Substitutions in an antibody Fv against redox-active disulfide protein 2

The starting design is an antibody Fv modelled against bacterial redox-active disulfide protein 2, with both variable domains touching the target.

Target: MEIRILGPGCPRCHEVEKRTINVLAQLSVAADVQKISDIKKIMEYSIIGTPGLVINGNVKCSGRIPSLEEIKRWIQEAVA

Starting design: VH: QVQLQQSGGGLVQPGGSMKIFCAASGFESDDIDLDWVRQSPEKGLEWVAEIDNDDEDGETYYAESVKGRFTITRDDSKSRMSLQMNSLRAEDTGIYYCSGLEEPVWYWGQGTTVTVSS VL: DIQLTQTPLSLPVSLGDQASISCRSSQSVYKDSSYVIIHWYLQKPGQSPKLLIYKTSERLSGVPDRFSGSGSGTDFTLKISSVEAEDLGVYFCSQNMDWPTFGGGTKLEIK

The predicted pose of the binder on its target:
Amino acid sequence: MEIRILGPGCPRCHEVEKRTINVLAQLSVAADVQKISDIKKIMEYSIIGTPGLVINGNVKCSGRIPSLEEIKRWIQEAVA
Amino acid sequence: QVQLQQSGGGLVQPGGSMKIFCAASGFESDDIDLDWVRQSPEKGLEWVAEIDNDDEDGETYYAESVKGRFTITRDDSKSRMSLQMNSLRAEDTGIYYCSGLEEPVWYWGQGTTVTVSS
Amino acid sequence: DIQLTQTPLSLPVSLGDQASISCRSSQSVYKDSSYVIIHWYLQKPGQSPKLLIYKTSERLSGVPDRFSGSGSGTDFTLKISSVEAEDLGVYFCSQNMDWPTFGGGTKLEIK
């Protein structure tokens, strides 16, 4: 499972990373989690703003901080 | 269809308190982030607060200008939120909008006027 | 935070005129980035703001072709090719790369 967190290093981007790691630990799921802070690479995704959360190449949300329950649901869907 | 129905508001004296409300309906998800944005002639549109969409104790975020004075909470239904405003000042006067995002659209409520005047 | 500066503050037009509204963002505090994504709203008298253009240039469904958005980096423009009466009101740009901020507004009004 590949997870990418899109953001130029803002506080909201850090919160998304923290939540994502917390959910992965709660579910005992292994994932390759990387932050993408290069704006040119970020702009290659179809987003309305940062932070963005991408799972296996699919943008799950952008321009907001997703809930723990949303992240949990998206990771569970990606393992199924 | 998406609706954000607001209630509350009115006139209050400086130093007073007021609570305003927002009820969200018609979103595909019941768990949406909800924001308050206010509008005044002097500062224009200004983001005030956000409560995220967690089930029990959603994280809250505040603009520096209201931190410590305003409290955003979400009802058990998660589709309703309130903004408790304490220690109100004249510069808090404005139209308060509830806002929710269903990508790519930010939906806005009808607005609630809060007037802080002696 | 990212400040957005709109010009002009007031834009008097005759119906059928072309209108052009500018939005300029401040430099981001995050290195390697002078890029923002701009959204445009119209607020008609007595109404809340309504989204017209998102992601700088994408028209929301139902928004007429006479509206177009463009720009990159820190400089952005909303154009109306032929102003109609229903286009009158206050236009705002906004960003959501950090906590939301809004431009000061441009009032499109009849001469």

Binder residues carry the prefix VH or VL, all others belong to the target, and numbering is sequential along each chain. Every structure and binding outcome here is computed; none has been measured.

The target's loop residue I48 lies among VH L101, VH E103, VL I37, VL H39 and VL K55. CDR-L3 runs beside G49 and T50 and reaches the helical residue R12, while VL Y30 rests against P8, C10 and P11. In CDR-H2, VH D52 forms a salt bridge with R19, and VH D55 and VH E59 sit near the like charges of E69 and E15. Each variant is compared with the template, meaning the best design so far.

1. Does VH P104->I / VL N96->Y affect how the binder binds the target? Prediction: It seems to, and binding weakens greatly. In the template, VL N96 hydrogen bonds with R12 and the backbones of T50 and G63, while VH P104 only grazes I48. The variant cannot be placed reliably. Tyrosine may crowd its site, or losing proline may loosen CDR-H3. Neither substitution is kept.

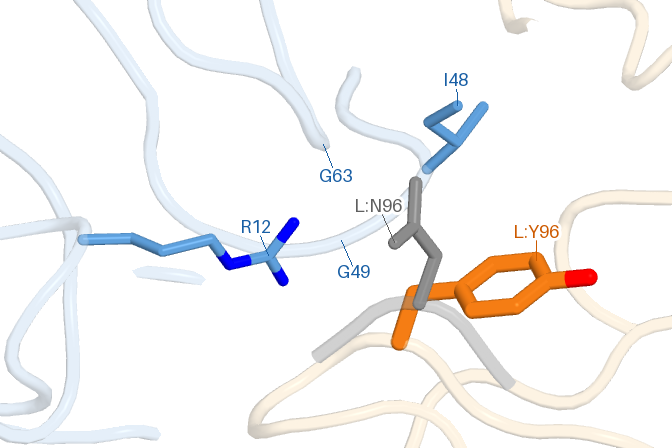
VL N96->Y, with the old side chain gray, the new one orange, and target residues R12, I48, G49 and G63 blue. Dashes in these pictures mark polar contacts in a single prediction; the discussion ignores those that don't recur across predictions.

2. Would VL N96->L make this binder worse or better? Prediction: Better. Leucine gives up the polar side chain and the contact with G63, keeps the backbone hydrogen bonds to R12 and T50, and settles against I48. Covering that hydrophobic residue plausibly outweighs the loss. Elsewhere, VL D98 gains a salt bridge with R12, and VH N53 loses its hydrogen bond to E70. This variant becomes the template.

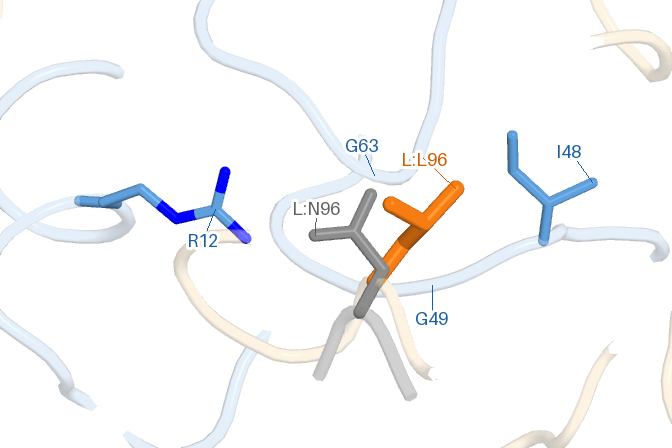
VL N96->L among target residues R12, I48, G49 and G63.

3. What would you expect from VH E28->A / VL L60->F? Prediction: Expect roughly unchanged binding. These positions, in CDR-H1 and CDR-L2, make no lasting contact with the target before or after, which probably explains why removing a charge and adding a ring matter so little. The template stays.

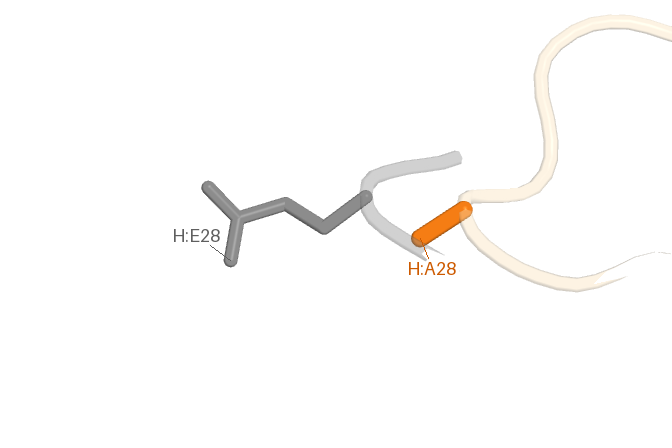
VH E28->A, with no target residue near enough to draw.

4. Is VH E103->Y / VL K55->L an improvement over the template? Prediction: No, it is a large step backward. In CDR-H3, VH E103 hydrogen bonds to the side chain and backbone of S62; in CDR-L2, VL K55 bonds to S46. Both also lie against I48. The variant has no dependable pose and is dropped. Losing either polar anchor could be responsible.

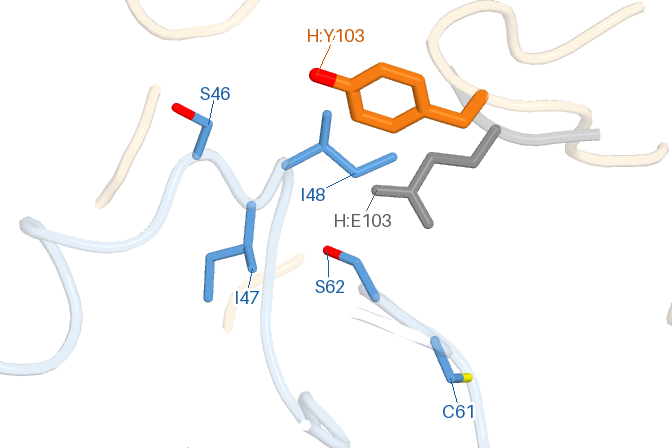
VH E103->Y with target residues S46, I47, I48, C61 and S62.

5. Would VL Y30->S / VL D98->N strengthen the grip on the target? Prediction: No, binding stays roughly where it was. Serine loses the ring's contacts with C10 and P11. Asparagine keeps the backbone hydrogen bond to R12 but cannot form the salt bridge. The pose shifts, VH E50 pairs with R12 instead, and VH D33 bonds to the I65 backbone, perhaps offsetting the losses. The template is unchanged.

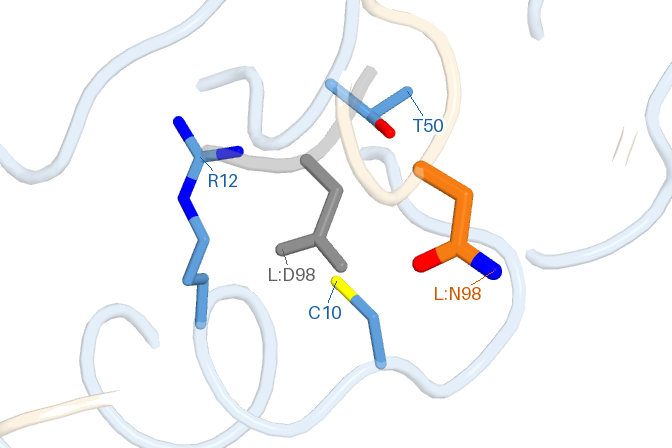
VL D98->N beside target residues C10, R12 and T50.

6. Does VL Y30->N / VL L96->V affect binding? Prediction: It seems to, and binding improves. VL N30 leaves C10 and P11, while VL V96 retains only the backbone bond with T50. The pose shifts: VH E50 pairs with R12, VH D33 bonds to the I65 backbone, VH D31 trades R73 for S67, and VH D55 moves away from E69. Similar shifts accompany variant 5, so the contacts do not fully explain the gain. Both substitutions enter the template.

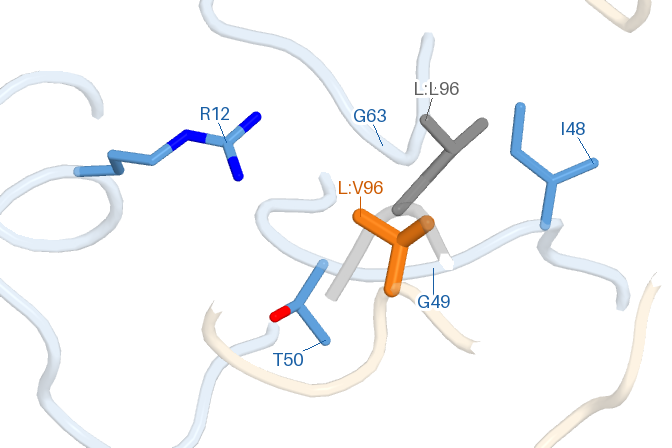
VL L96->V among target residues R12, I48, G49, T50 and G63.

7. Would VH D52->S / VH E103->L make binding worse or better? Prediction: Much worse. In the template, VH D52 forms a salt bridge with R19, and VH E103 now forms one with R64 besides bonding to S62. No convincing pose emerges for the variant. Removing these acids may cost more than is gained by relieving the repulsion between VH D52 and E15. Neither change is kept.

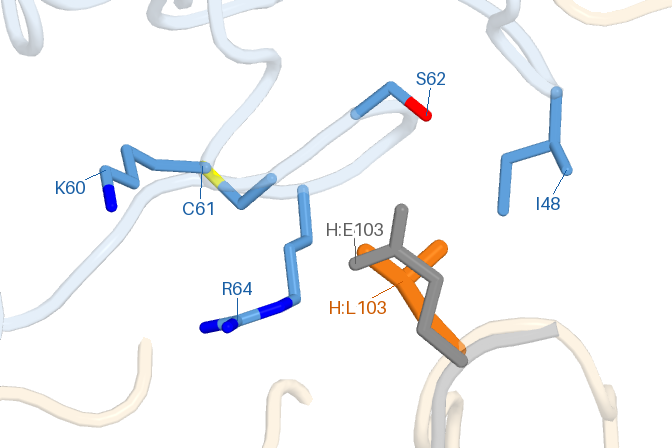
VH E103->L, laid onto the earlier design's pose, with target residues I48, K60, C61, S62 and R64.

8. What would you expect if VH D33->V / VL Y54->S were applied? Prediction: Expect about the same binding. Valine in CDR-H1 loses the hydrogen bond to the I65 backbone and merely brushes R64. Framework position VL 54 skims I48 with either side chain. The salt bridge from VH E50 to R12 disappears, but VL I37 and VL V96 close onto I48, possibly compensating. The template stands.

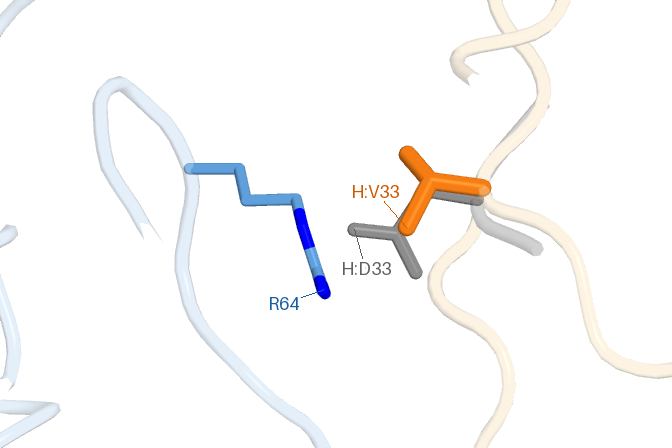
VH D33->V near target residue R64, with the old binder laid onto the new pose.

9. Is VL S34->G an improvement over the template? Prediction: No, it is on par. Neither serine nor glycine at this CDR-L1 position holds a steady contact with the target, and any added flexibility appears to matter little. The substitution is not carried forward.

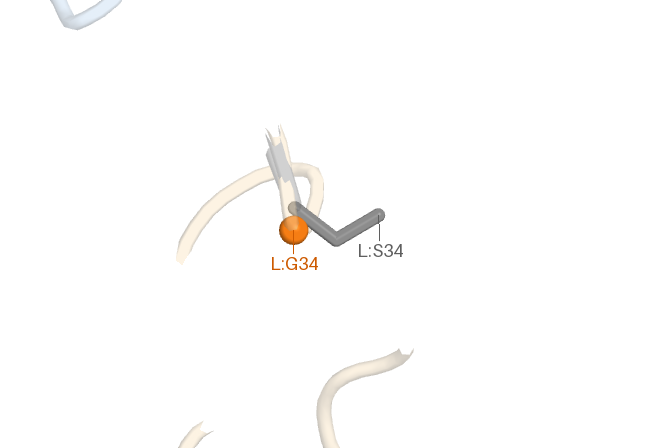
VL S34->G, with no target residue within drawing range.

10. Would VH E103->A / VL M97->V strengthen the grip? Prediction: No, it weakens the grip sharply. Alanine cannot reproduce the glutamate's bonds to S62 and R64. In CDR-L3, VL M97 lies along I47 and G49 and bonds to T50 through its backbone, and a short, branched valine may fit there less well. With no trustworthy pose, either explanation remains tentative. The pair is discarded.

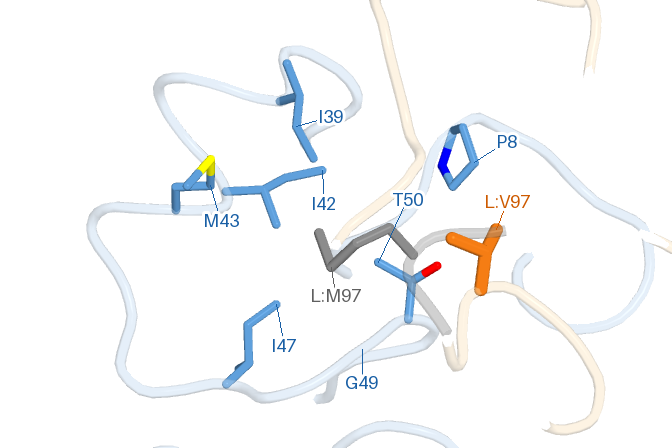
VL M97->V with target residues including M43, I47, G49 and T50.

11. Does VL I37->F affect binding? Prediction: It seems to, and binding weakens greatly. This CDR-L1 isoleucine rests on M43 and I47. Phenylalanine also reaches I42, I48 and G49, but VH E103 loses its bond to the S62 backbone, VL M97 leaves G49, and VL W99 leaves P11. The ring suits the hydrophobic surface chemically, yet may wedge its neighbours out of place. Isoleucine stays.

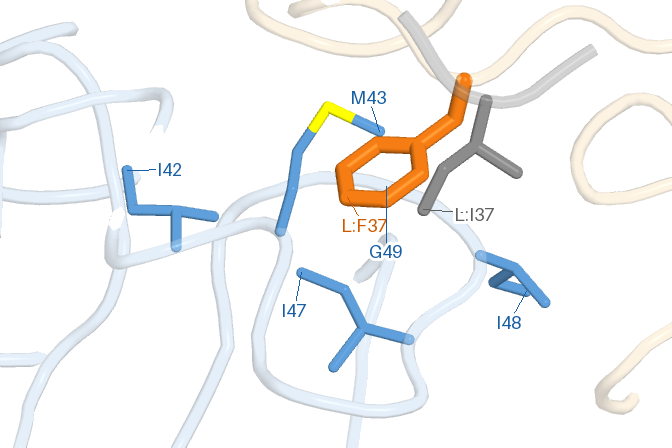
VL I37->F with target residues I42, M43, I47, I48 and G49.

12. Would VH E103->D make this binder worse or better? Prediction: Worse. Aspartate keeps the negative charge but is one methylene shorter. It scarcely reaches I48 and S62, and both the hydrogen bonding to S62 and the R64 salt bridge are gone. Because this substitution comes alone, it suggests that charge without reach is not enough. The template keeps glutamate.

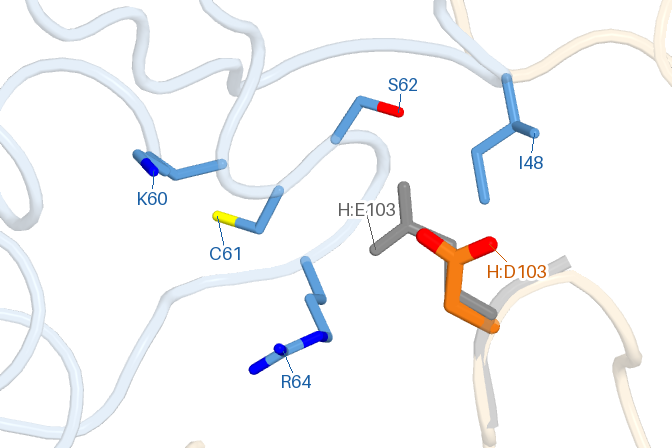
VH E103->D beside target residues I48, K60, C61, S62 and R64.

13. What would you expect from VH L101->W? Prediction: Expect much weaker binding. This CDR-H3 leucine touches both I48 and R64, whereas tryptophan touches only I48. Although VL I37 and VL V96 gain contact with I48, VH D33 and VH N53 lose their bonds to the I65 backbone, and VH N53 also releases R19. The bulky indole probably disturbs how VH sits. Leucine is retained.

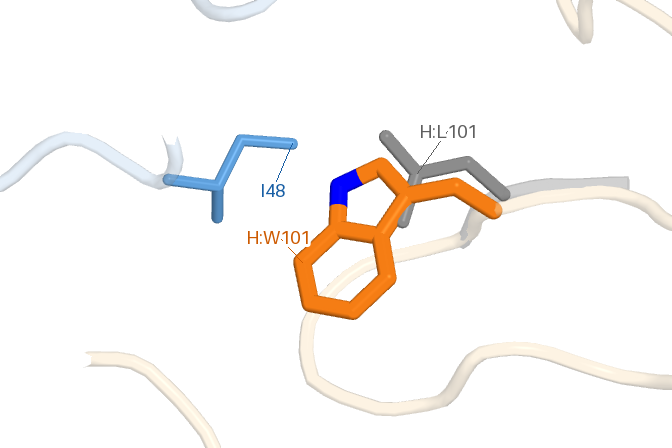
VH L101->W near target residue I48, with the old binder laid onto the new pose.

14. Is VH D33->E / VH E103->V an improvement over the template? Prediction: No, it is a long step backward. The first change lengthens the side chain at a position that bonds to the I65 backbone; the second removes the carboxylate facing S62 and R64. The variant's placement is uncertain. Variant 12 makes VH 103 the likelier cause, though this pair cannot separate the effects. Both are dropped.

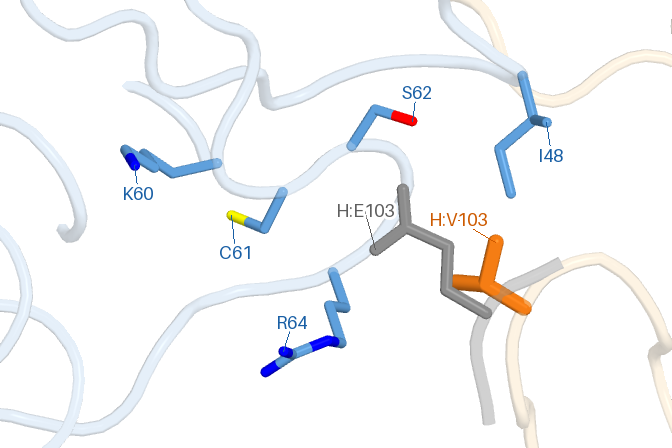
VH E103->V with target residues I48, K60, C61, S62 and R64.

15. Would VL Y54->W strengthen the grip? Prediction: No, it weakens the grip severely. This framework tyrosine lies at the edge of I48, and with tryptophan the complex has no reliable arrangement. Since the smaller serine is tolerated in variant 8, excess bulk is a plausible cause, though no contacts confirm it. Tyrosine stays.

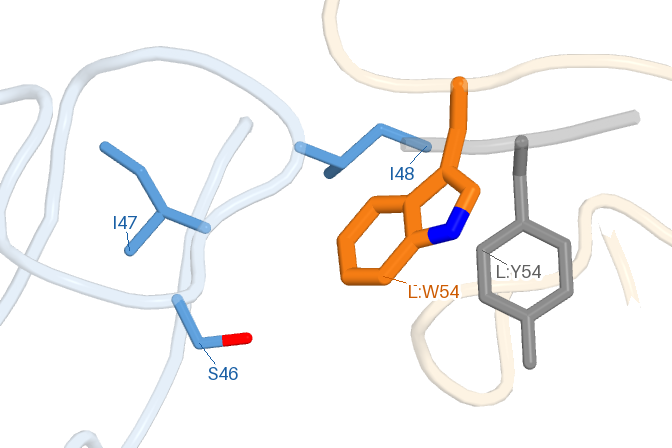
VL Y54->W beside target residues S46, I47 and I48.

16. Does VH E103->G affect binding? Prediction: It seems to, and binding falls steeply. Glycine keeps none of the glutamate's contacts with I48, C61, S62 and R64. Farther away, VH Y61 leaves P11 and R12, VH D31 leaves S67, and VH D55 approaches the like charge of E69. The glutamate therefore appears to help position the whole Fv, and it remains in the template.

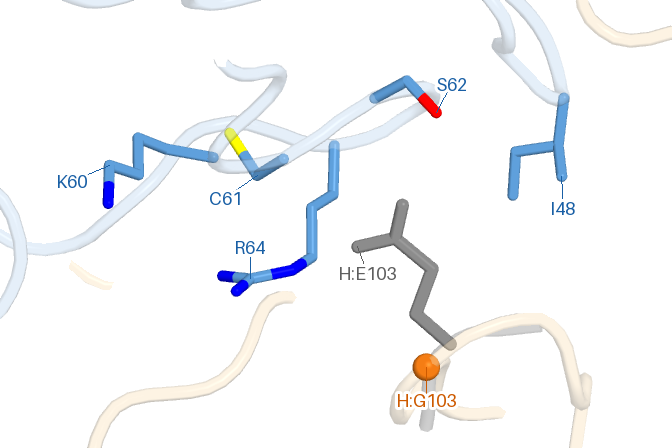
VH E103->G among target residues I48, K60, C61, S62 and R64.

17. Would VH D33->N / VH N53->S make binding worse or better? Prediction: Better. VH N33 preserves the bond to the I65 backbone without a charge. VH S53 gives up the asparagine's bonds to R19 and I65 and only skims I65, P66 and S67. Meanwhile, VH D31 gains a hydrogen bond to S67, and VH D52 settles against I65. A smaller side chain or reduced charge may let these acidic loops seat better, but neither effect is isolated. Both substitutions join the template.

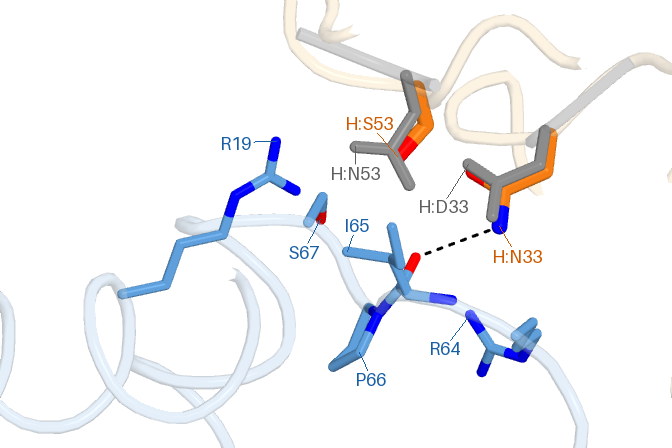
VH D33->N / VH N53->S with target residues R19, R64, I65, P66 and S67.

18. What would you expect if VL Y35->L were applied? Prediction: Expect little change in binding. This CDR-L1 tyrosine leans on the helical residues I39 and K40, and leucine keeps only I39. Elsewhere, VH S53 gains a bond to the I65 backbone, and VL M97 loses its packing against T50. A nonpolar contact with I39 may be sufficient here. The template is unchanged.

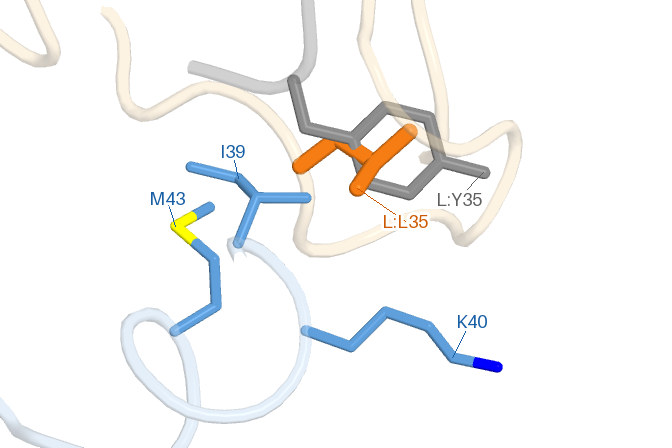
VL Y35->L beside target residues I39, K40 and M43.

The best design overall is variant 17, which carries VH D33->N / VH N53->S / VL Y30->N / VL N96->V relative to the start. It is predicted to bind far better than the starting design, and its interface is modelled with confidence.

Final design: VH: QVQLQQSGGGLVQPGGSMKIFCAASGFESDDINLDWVRQSPEKGLEWVAEIDSDDEDGETYYAESVKGRFTITRDDSKSRMSLQMNSLRAEDTGIYYCSGLEEPVWYWGQGTTVTVSS VL: DIQLTQTPLSLPVSLGDQASISCRSSQSVNKDSSYVIIHWYLQKPGQSPKLLIYKTSERLSGVPDRFSGSGSGTDFTLKISSVEAEDLGVYFCSQVMDWPTFGGGTKLEIK

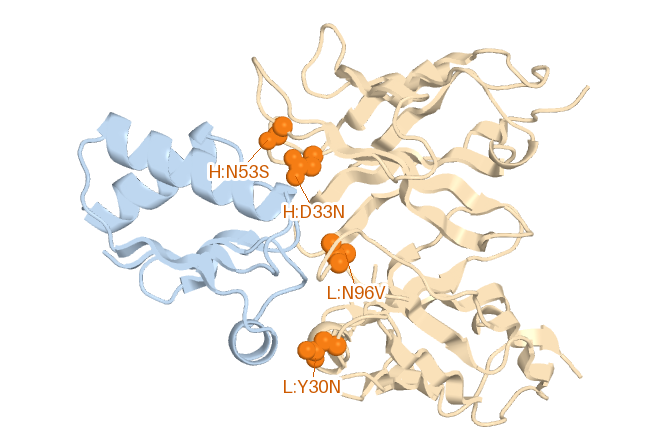
The whole final complex, with the target pale blue, the binder pale orange, and side chains that differ from the start as orange spheres.

What does this target want from a binder? The predictions favor a close fit around its I47 to T50 loop. Medium-sized hydrophobic side chains at VH L101, VL I37 and VL M97 cover this stretch, while VL H39 and VL K55 add hydrogen bonds to the I48 backbone and S46. At VL 96, they favor an aliphatic residue that preserves backbone pairing with T50: leucine improves on asparagine, and valine does better still when accompanied by VL N30.

Around that core, the predictions favor polar groups with enough reach. Glutamate at VH 103 is the clearest case, as both aspartate and glycine fare worse on their own. Its bonds to S62 persist in the final design, although the R64 salt bridge does not. VH E50 meets R12, which VH Y61 and VL W99 also cover, and VH D52 and VH D54 meet R19, though none of these is tested alone. Near I65 to S67, neutral VH N33 and small VH S53 are favored as a pair.

The predictions argue against shortening VH 103 or placing larger aromatic side chains at VL 37, VL 54 or VH 101, even where a ring touches more of the target. The changes tried away from the interface, at VH 28, VL 34 and VL 60, offer no predicted gain.